Researcher: The target is an Lrp/AsnC family transcriptional regulator from Clostridium.

Target sequence: MKSLQLDRTDYMILEILESNSRIPLVDIAAQVNMSPPAVKERMTKLEEANIIKGYTIKIQEKENFIETYIMIKTSKCLQLEDYCRNFKFVKEMKRVSGNYNYLLKLKTETINELYQFQEELVKFGPSNAFVVTKNIDLKEAKQAF

Starting minibinder: GLEGLPLTQREKDKLEWDANTLRDLVQVMKDDGPTEYVVELYEGFKAMAEKQAARIKREHEAQ

Modelled complex:
């Protein structure tokens, strides 16, 4: 990272992009009172410094994805990590404190897919599954595209 | 039906996982009401738990 000394304008640009990464350059420039070339130069520096690590999209996923959090206790830490890397539906893996030492976030298309994953997961140790029954959107405004 | 079978630890863990998942979904329905999605989750997990129990029973009977 080239610098942790971002100025106010850099943070404004980042905040604008976080809310809409497809915003036209001229609109960013208008919001921060700069020329479009000056904004582009700042964005390039933020990218080169790995402060902007990439751009992504939000898509409407099928509402029948099953979101499950699994806590597992294992002594086979690296083996579990390697196992989980094989599955795109394992969205997050965190080492945690407490009676369990890993927290997994899964999004599977079917319950059967979750069971096939659990079939091998049992080899690593005891686990508990927490199936998401409702997502609570703390952003109270409707989504805009 | 699996009482008395010499279950492996892995089999016990799988059955406990099933039982805990179903118990927790029943509790969600008691706390929040049985929404269509939660009922579908419960029925799906119940069907899979029944398949797993049946499979374990068949594997022990085939020996």
């Amino acid at each position: 990272m080239k610098s942790l000394q971002l100025d106010r304008t850099d943070y404004m640009i980042l905040e604008i992009l976080e809310s809409n990464s497809r915003i036209p350059l001229v609109d960013i420039a208008a919001q921060v009172n700069m020329s479009p070339p000056a904004v582009k130069e700042r964005m390039t520096k933020l990218e080169e410094a790995n402060i902007i690590k990439g751009y992504t999209i939000k898509i409407q996923e099928k509402e029948n994805f099953i979101e499950t959090y699994i806590m597992i206790k294992t002594s086979k830490c690296l083996q579990l990590e390697d196992y989980c890397r094989n599955f795109k539906f394992v969205k997050e893996m965190k080492r945690v404190s407490g009676n369990y030492n890993y927290l997994l976030k899964l999004k599977t298309e079917t319950i059967n897919e979750l069971y096939q994953f659990q079939e091998e997961l049992v080899k690593f140790g005891p686990s508990n599954a927490f199936v998401v029954t409702k997502n609570i959107d703390l952003k109270e405004a409707k989504q805009a595209f | 039906g699996l009482e008395g079978l010499p279950l492996t630890q892995r089999e016990k863990d799988k059955l406990e996982w099933d039982a805990n998942t179903l118990r927790d979904l029943v509790q969600v329905m008691k706390d929040d009401g049985p929404t269509e999605y939660v009922v579908e989750l419960y029925e799906g997990f119940k069907a899979m738990a029944e398949k797993q129990a049946a499979r374990i029973k068949r594997e022990h009977e085939a020996q």

Modeller: All the structures and outcomes here are computed rather than measured, with each prediction judged at the binding interface.

Researcher: In the first round, true or false: mutating binder Thr21 to Ile weakens predicted binding.

Modeller: False, predicted binding becomes much stronger. Thr21, in the binder's first helix, only grazes target Ala129 and Val131. Ile rests against Ala129, and binder Trp17 gains a hydrogen bond to target Ser127. Replacing a hydroxyl with hydrocarbon probably suits this nonpolar patch of strand. This design becomes the parent.

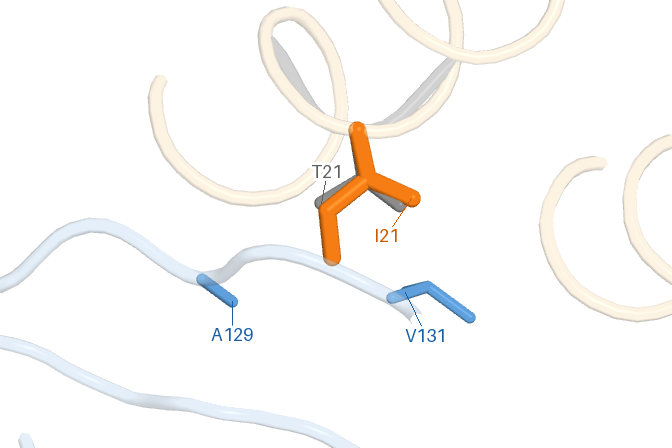
Thr21 to Ile beside target Ala129 and Val131, with the old side chain gray, the new one orange and target residues blue. Only one of the repeated predictions is pictured each time, with dashes for its possible hydrogen bonds; the discussion ignores those that don't recur across predictions.

Researcher: Do Ile21 to Trp and Tyr37 to Val together tighten or loosen the modelled complex?

Modeller: They loosen it greatly, and the parent stays. The binder can no longer be placed reliably, so its new contacts are unknown. Trp may be too bulky beside target Ala129, while Val, in the second helix, may not reach target Thr133 as Tyr37 does. Either could be responsible.

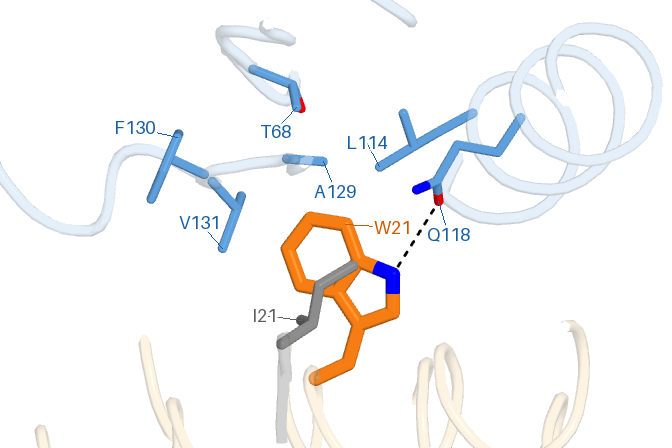
Ile21 to Trp near target Ala129, Phe130 and Val131.

Researcher: True or false: the Trp17 to Asn variant is predicted to outbind the parent.

Modeller: False, it is predicted to fall far short and is dropped. Trp17 lies against target Leu114, Tyr115, Gln118, Ser127 and Ala129, spanning helix and strand. With Asn, no trustworthy arrangement emerges. A small polar side chain presumably cannot fill that space.

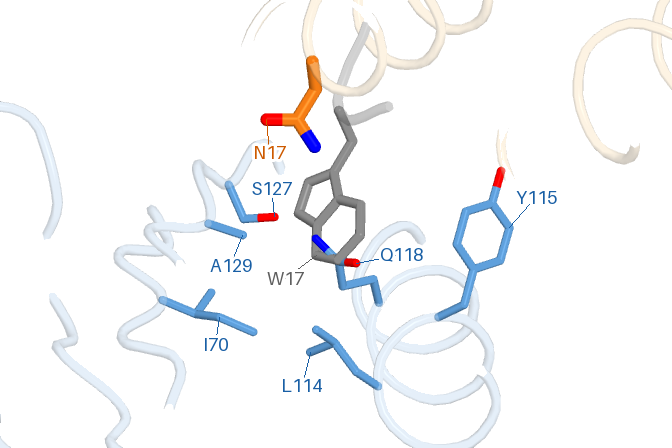
Trp17 to Asn among target Leu114, Tyr115, Gln118, Ser127 and Ala129.

Researcher: After Asn20 to Leu and Met48 to Leu, is the binder expected to attach better?

Modeller: No, far less well, so neither is kept. Binder Asn20 brushes target Asn128, and Met48 leans on target Ile111 and Tyr115. Leu offers no side-chain hydrogen bonds at the first position and is less pliable than Met at the second, but the modelled complex is too uncertain to show which matters.

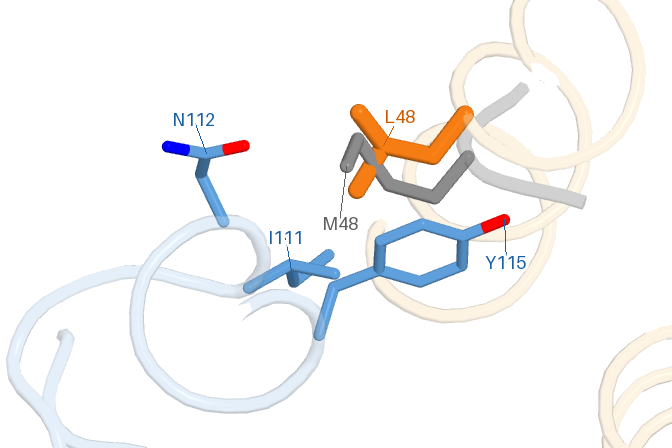
Met48 to Leu near target Ile111, Asn112 and Tyr115.

Researcher: True or false: Trp17 to Phe with Asp24 to Asn makes a weaker predicted binder.

Modeller: False, it makes a stronger one, which becomes the parent. Phe17 gives up target Leu114 and the hydrogen bond to Ser127, but still sits against Tyr115, Gln118, Ser127 and Ala129. Asn24 skims target Ala129 and Phe130, where Asp had no steady partner. Binder Asp13 also meets target Pro126, and binder Asn20 settles against target Asn128. The credit cannot be divided, but a smaller aromatic ring appears sufficient at position 17.

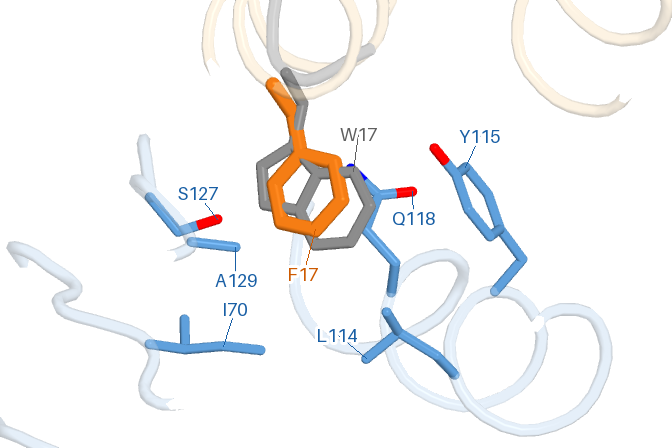
Trp17 to Phe among target Leu114, Tyr115, Gln118, Ser127 and Ala129.

Researcher: In the model, do Asn20 to Arg and Phe45 to Leu tighten or loosen the complex?

Modeller: They loosen it sharply, and both are discarded. In the parent, Asn20 hydrogen-bonds to target Asn128, while Phe45, in the second helix, nestles among target Ile111, Leu114, Tyr115 and Val131. The variant finds no dependable position. Arg may be too long for that hydrogen bond, or Leu too small for the hydrophobic patch.

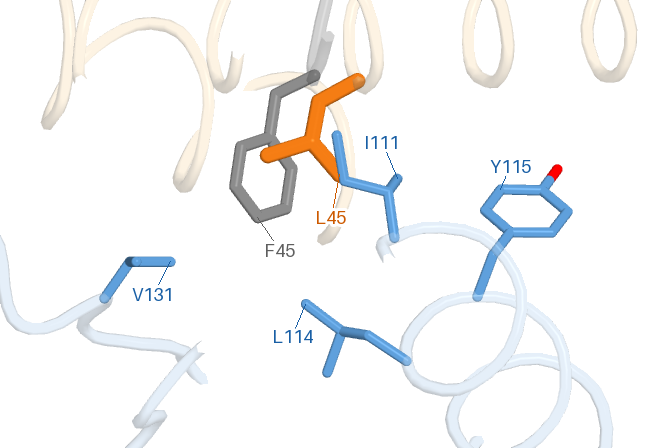
Phe45 to Leu among target Ile111, Leu114, Tyr115 and Val131.

Researcher: True or false: Gln52 to Arg would beat the parent in predicted binding.

Modeller: False, the two roughly tie, so the parent stays. Gln52, in the second helix, hardly reaches target Tyr115 and Gln118. Arg lies along Tyr115, hydrogen-bonds to Gln118 and forms a salt bridge with target Glu119. Meanwhile, binder Phe17 trades Tyr115 for target Ile70 and Asn128. The added contacts do not explain the tie, though the cost of shedding water from charged groups may offset them.

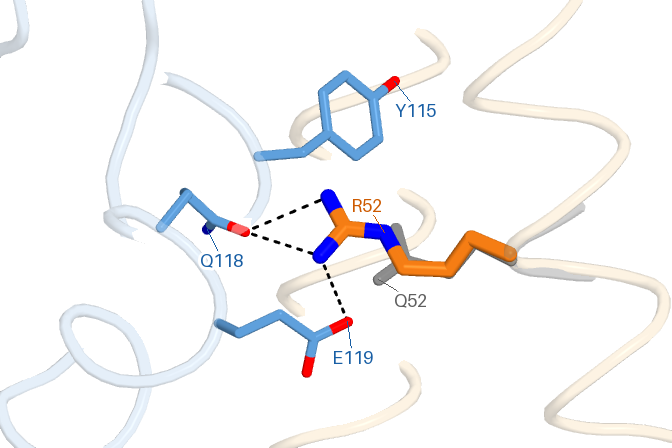
Gln52 to Arg beside target Tyr115, Gln118 and Glu119.

Researcher: Is attachment predicted to improve after Asn24 to His and Phe45 to Tyr?

Modeller: No, it worsens greatly, and the pair is set aside. No convincing complex forms. Tyr could push a hydroxyl into the largely nonpolar surroundings of target Ile111, Leu114 and Val131, or His could crowd target Ala129 and Phe130, which Asn24 just touches.

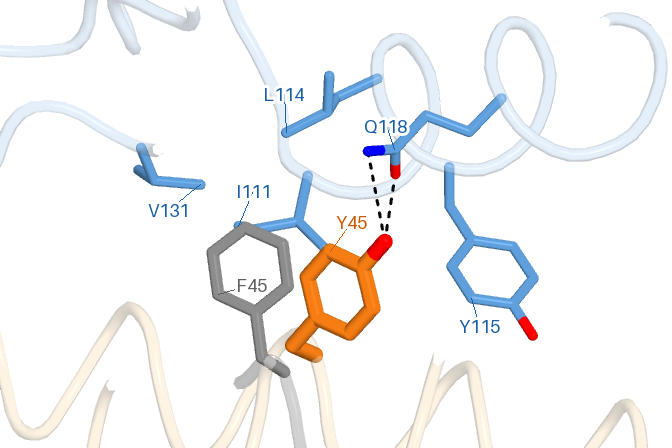
Phe45 to Tyr among target Ile111, Leu114, Tyr115 and Val131.

Researcher: True or false: Asp18 to Leu with Phe45 to Ile weakens modelled binding.

Modeller: True, by a wide margin, so the parent stands. Binder Asp18 hydrogen-bonds to target Tyr115, which a Leu side chain cannot do, and Ile lacks the broad ring of Phe45. Both mutations could undermine the hold around Tyr115, although the variant's placement is too doubtful to tell.

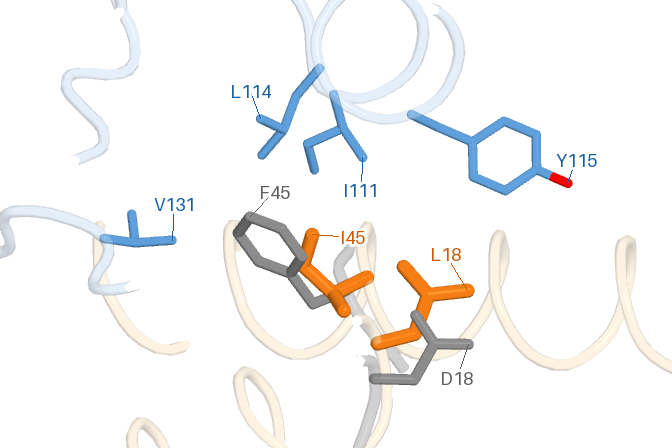
Phe45 to Ile and Asp18 to Leu, with target Ile111, Leu114, Tyr115 and Val131.

Researcher: Do Lys14 to Leu and Ile21 to Thr tighten or loosen the computed complex?

Modeller: They loosen it a great deal and are not kept. Leu14 touches target Glu119 and Val122 but cannot make the salt bridge that Lys forms with Glu119. Thr21 returns to grazing target Ala129 and Val131, and binder Asn20 loses target Asn128. Reversing the first round's mutation probably accounts for some of the decline, leaving the cost of Leu14 unclear.

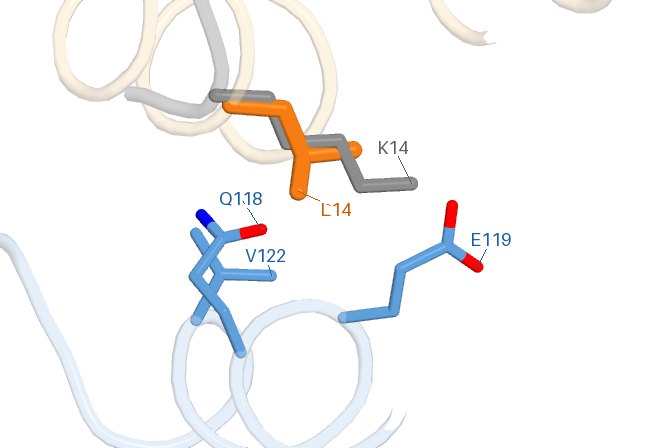
Lys14 to Leu beside target Gln118, Glu119 and Val122.

Researcher: True or false: Phe45 to Ile with Gln52 to Ser is predicted to outperform the parent.

Modeller: False, it is predicted to bind far more weakly, and the parent remains. Ile45 keeps target Ile111 and Tyr115 but loses Leu114 and Val131, and Ser52 has no steady partner. Binder Asn24 gains a hydrogen bond to the backbone of target Ala129, while Asn20 loses its bond to Asn128. Since Gln52 had so little contact, the missing ring is the likelier cause, though it is not isolated.

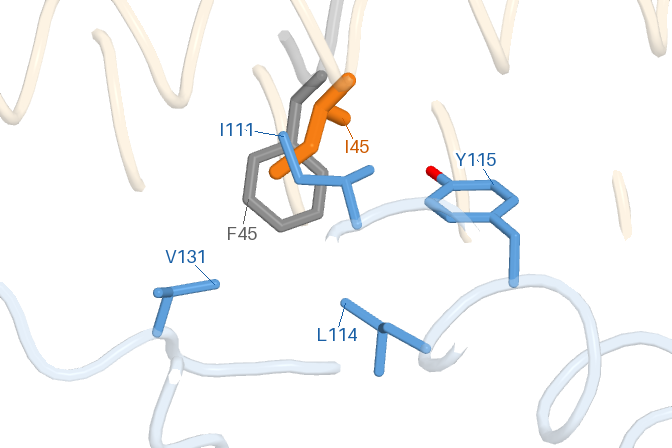
Phe45 to Ile among target Ile111, Leu114, Tyr115 and Val131.

Researcher: With Phe17 to Tyr and Gln52 to Glu, does the modelled binder attach better?

Modeller: No, much less well, so neither carries forward. Its position on the target is unresolved. Glu52 would put negative charge near target Glu119, and the Tyr hydroxyl might fit poorly near target Ser127 and Ala129. Size alone seems an unlikely problem, since Trp fits there in earlier designs.

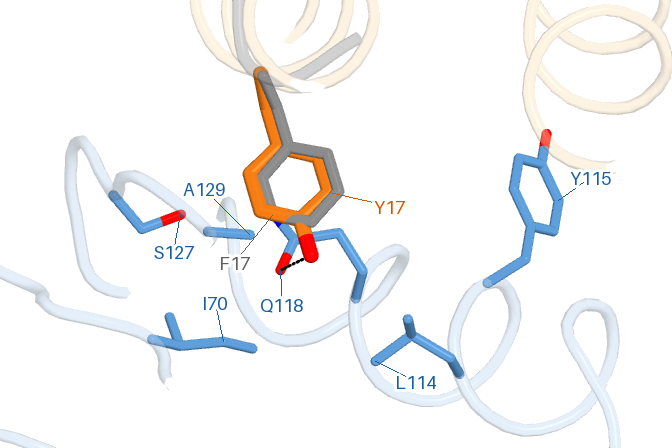
Phe17 to Tyr among target Ile70, Tyr115, Gln118, Ser127 and Ala129.

Researcher: True or false: Lys14 to Gln with Ile21 to Val lowers predicted affinity.

Modeller: True, it falls, and the parent is retained. Gln14 hydrogen-bonds to target Gln118, but the salt bridge to Glu119 and the contact with Val122 disappear. Val21 still rests on target Ala129, with less hydrocarbon to offer, and binder Asn20 loses its hydrogen bond to target Asn128. The neutral hydrogen bond may be a poor replacement for the charge pair, though Val could also contribute.

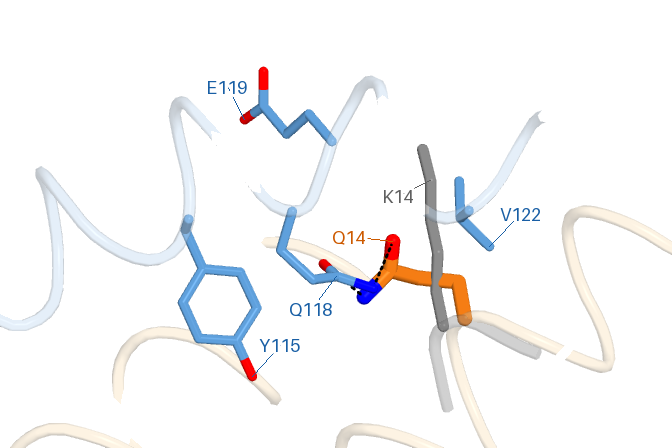
Lys14 to Gln near target Gln118, Glu119 and Val122.

Researcher: In the model, do Asp13 to Trp and Gln52 to Arg tighten or loosen the complex?

Modeller: They tighten it, giving a new parent. Binder Asp13 touches only target Pro126, whereas Trp spreads across Val122, Gly125 and Pro126, where a target helix gives way to a loop. Arg52 again engages target Tyr115, Gln118 and Glu119, and binder Met48 picks up target Asn112. Because Arg52 alone is a tie, the gain probably comes from Trp covering this nonpolar surface, perhaps with help from Arg.

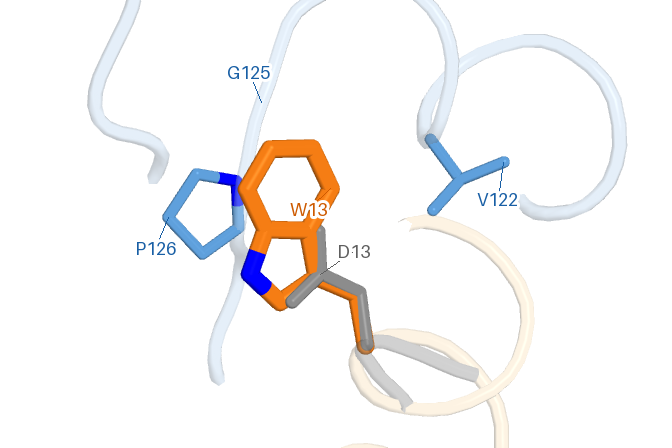
Asp13 to Trp beside target Val122, Gly125 and Pro126.

Researcher: True or false: Val28 to His with Leu41 to Asp is expected to outbind this parent.

Modeller: False, it is expected to bind more weakly and is dropped. His28 keeps Val's contact with target Thr133 and adds a hydrogen bond to it. Leu41 presses against target Ile66 and Val131, but Asp only skirts them and Ile111. A charge among these hydrophobic side chains plausibly costs more than the hydrogen bond returns.

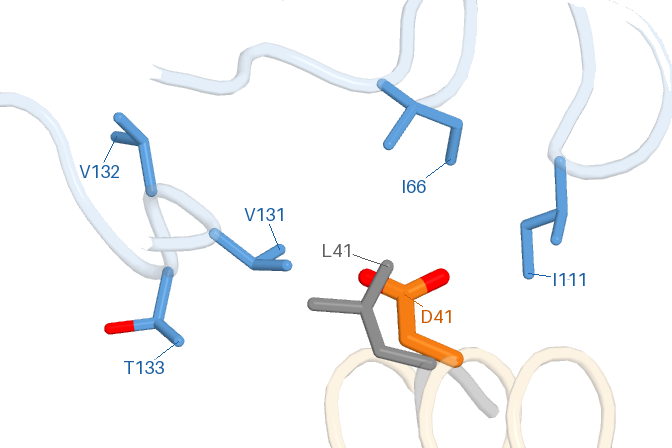
Leu41 to Asp near target Ile66, Ile111 and Val131.

Researcher: After Trp13 to Gln and Arg55 to Tyr, is attachment predicted to be better?

Modeller: No, it is weaker, and the parent stays. Gln13 retains target Val122 but loses Gly125 and Pro126. Tyr55, late in the second helix, gives up Arg's salt bridge to target Glu119 and finds no lasting contact. Either loss could explain the decline.

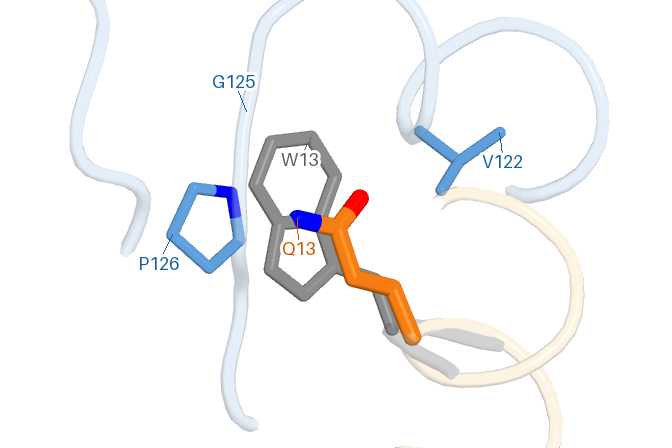
Trp13 to Gln beside target Val122, Gly125 and Pro126.

Researcher: Which design is best overall?

Modeller: The one carrying Asp13 to Trp, Trp17 to Phe, Thr21 to Ile, Asp24 to Asn and Gln52 to Arg. It is predicted to bind far better than the starting design, with a confidently modelled interface.

Final sequence: GLEGLPLTQREKWKLEFDANILRNLVQVMKDDGPTEYVVELYEGFKAMAEKRAARIKREHEAQ

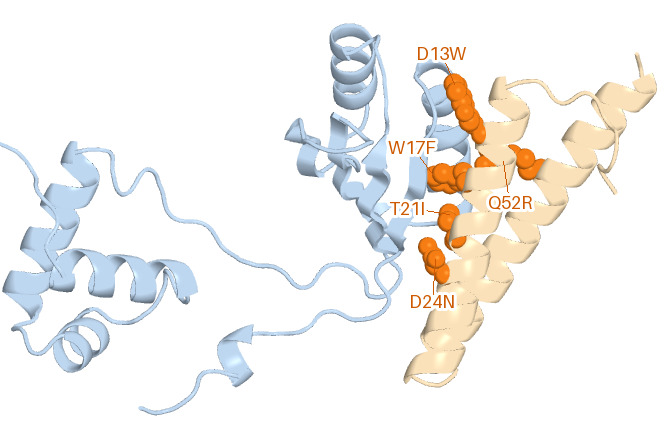
The final complex, with the target pale blue, the binder pale orange and side chains that differ from the start shown as orange spheres.

Researcher: What does this target want from a binder?

Modeller: The predictions favor a hydrophobic face laid across the target's helix and strand. On the binder, that means an aromatic ring at position 17, Ile21 against target Ala129, Phe45 among target Ile111, Leu114, Tyr115 and Val131, and Leu41 and Met48 alongside. Trp13 extends the face over target Val122, Gly125 and Pro126.

Around it, they favor positive charge from binder Lys14 and Arg55 toward target Glu119, with Arg52 making little difference alone. The best design also keeps hydrogen bonds from binder Asp18 to target Tyr115 and from binder Asn20 to target Asn128.

The clearest things to avoid are a small polar residue at binder position 17 and Thr at 21. The predictions also discourage Trp at 21, charge at 41, acid at 52, and Leu, Ile or Tyr at 45, though those warnings rest on paired mutations and are less certain.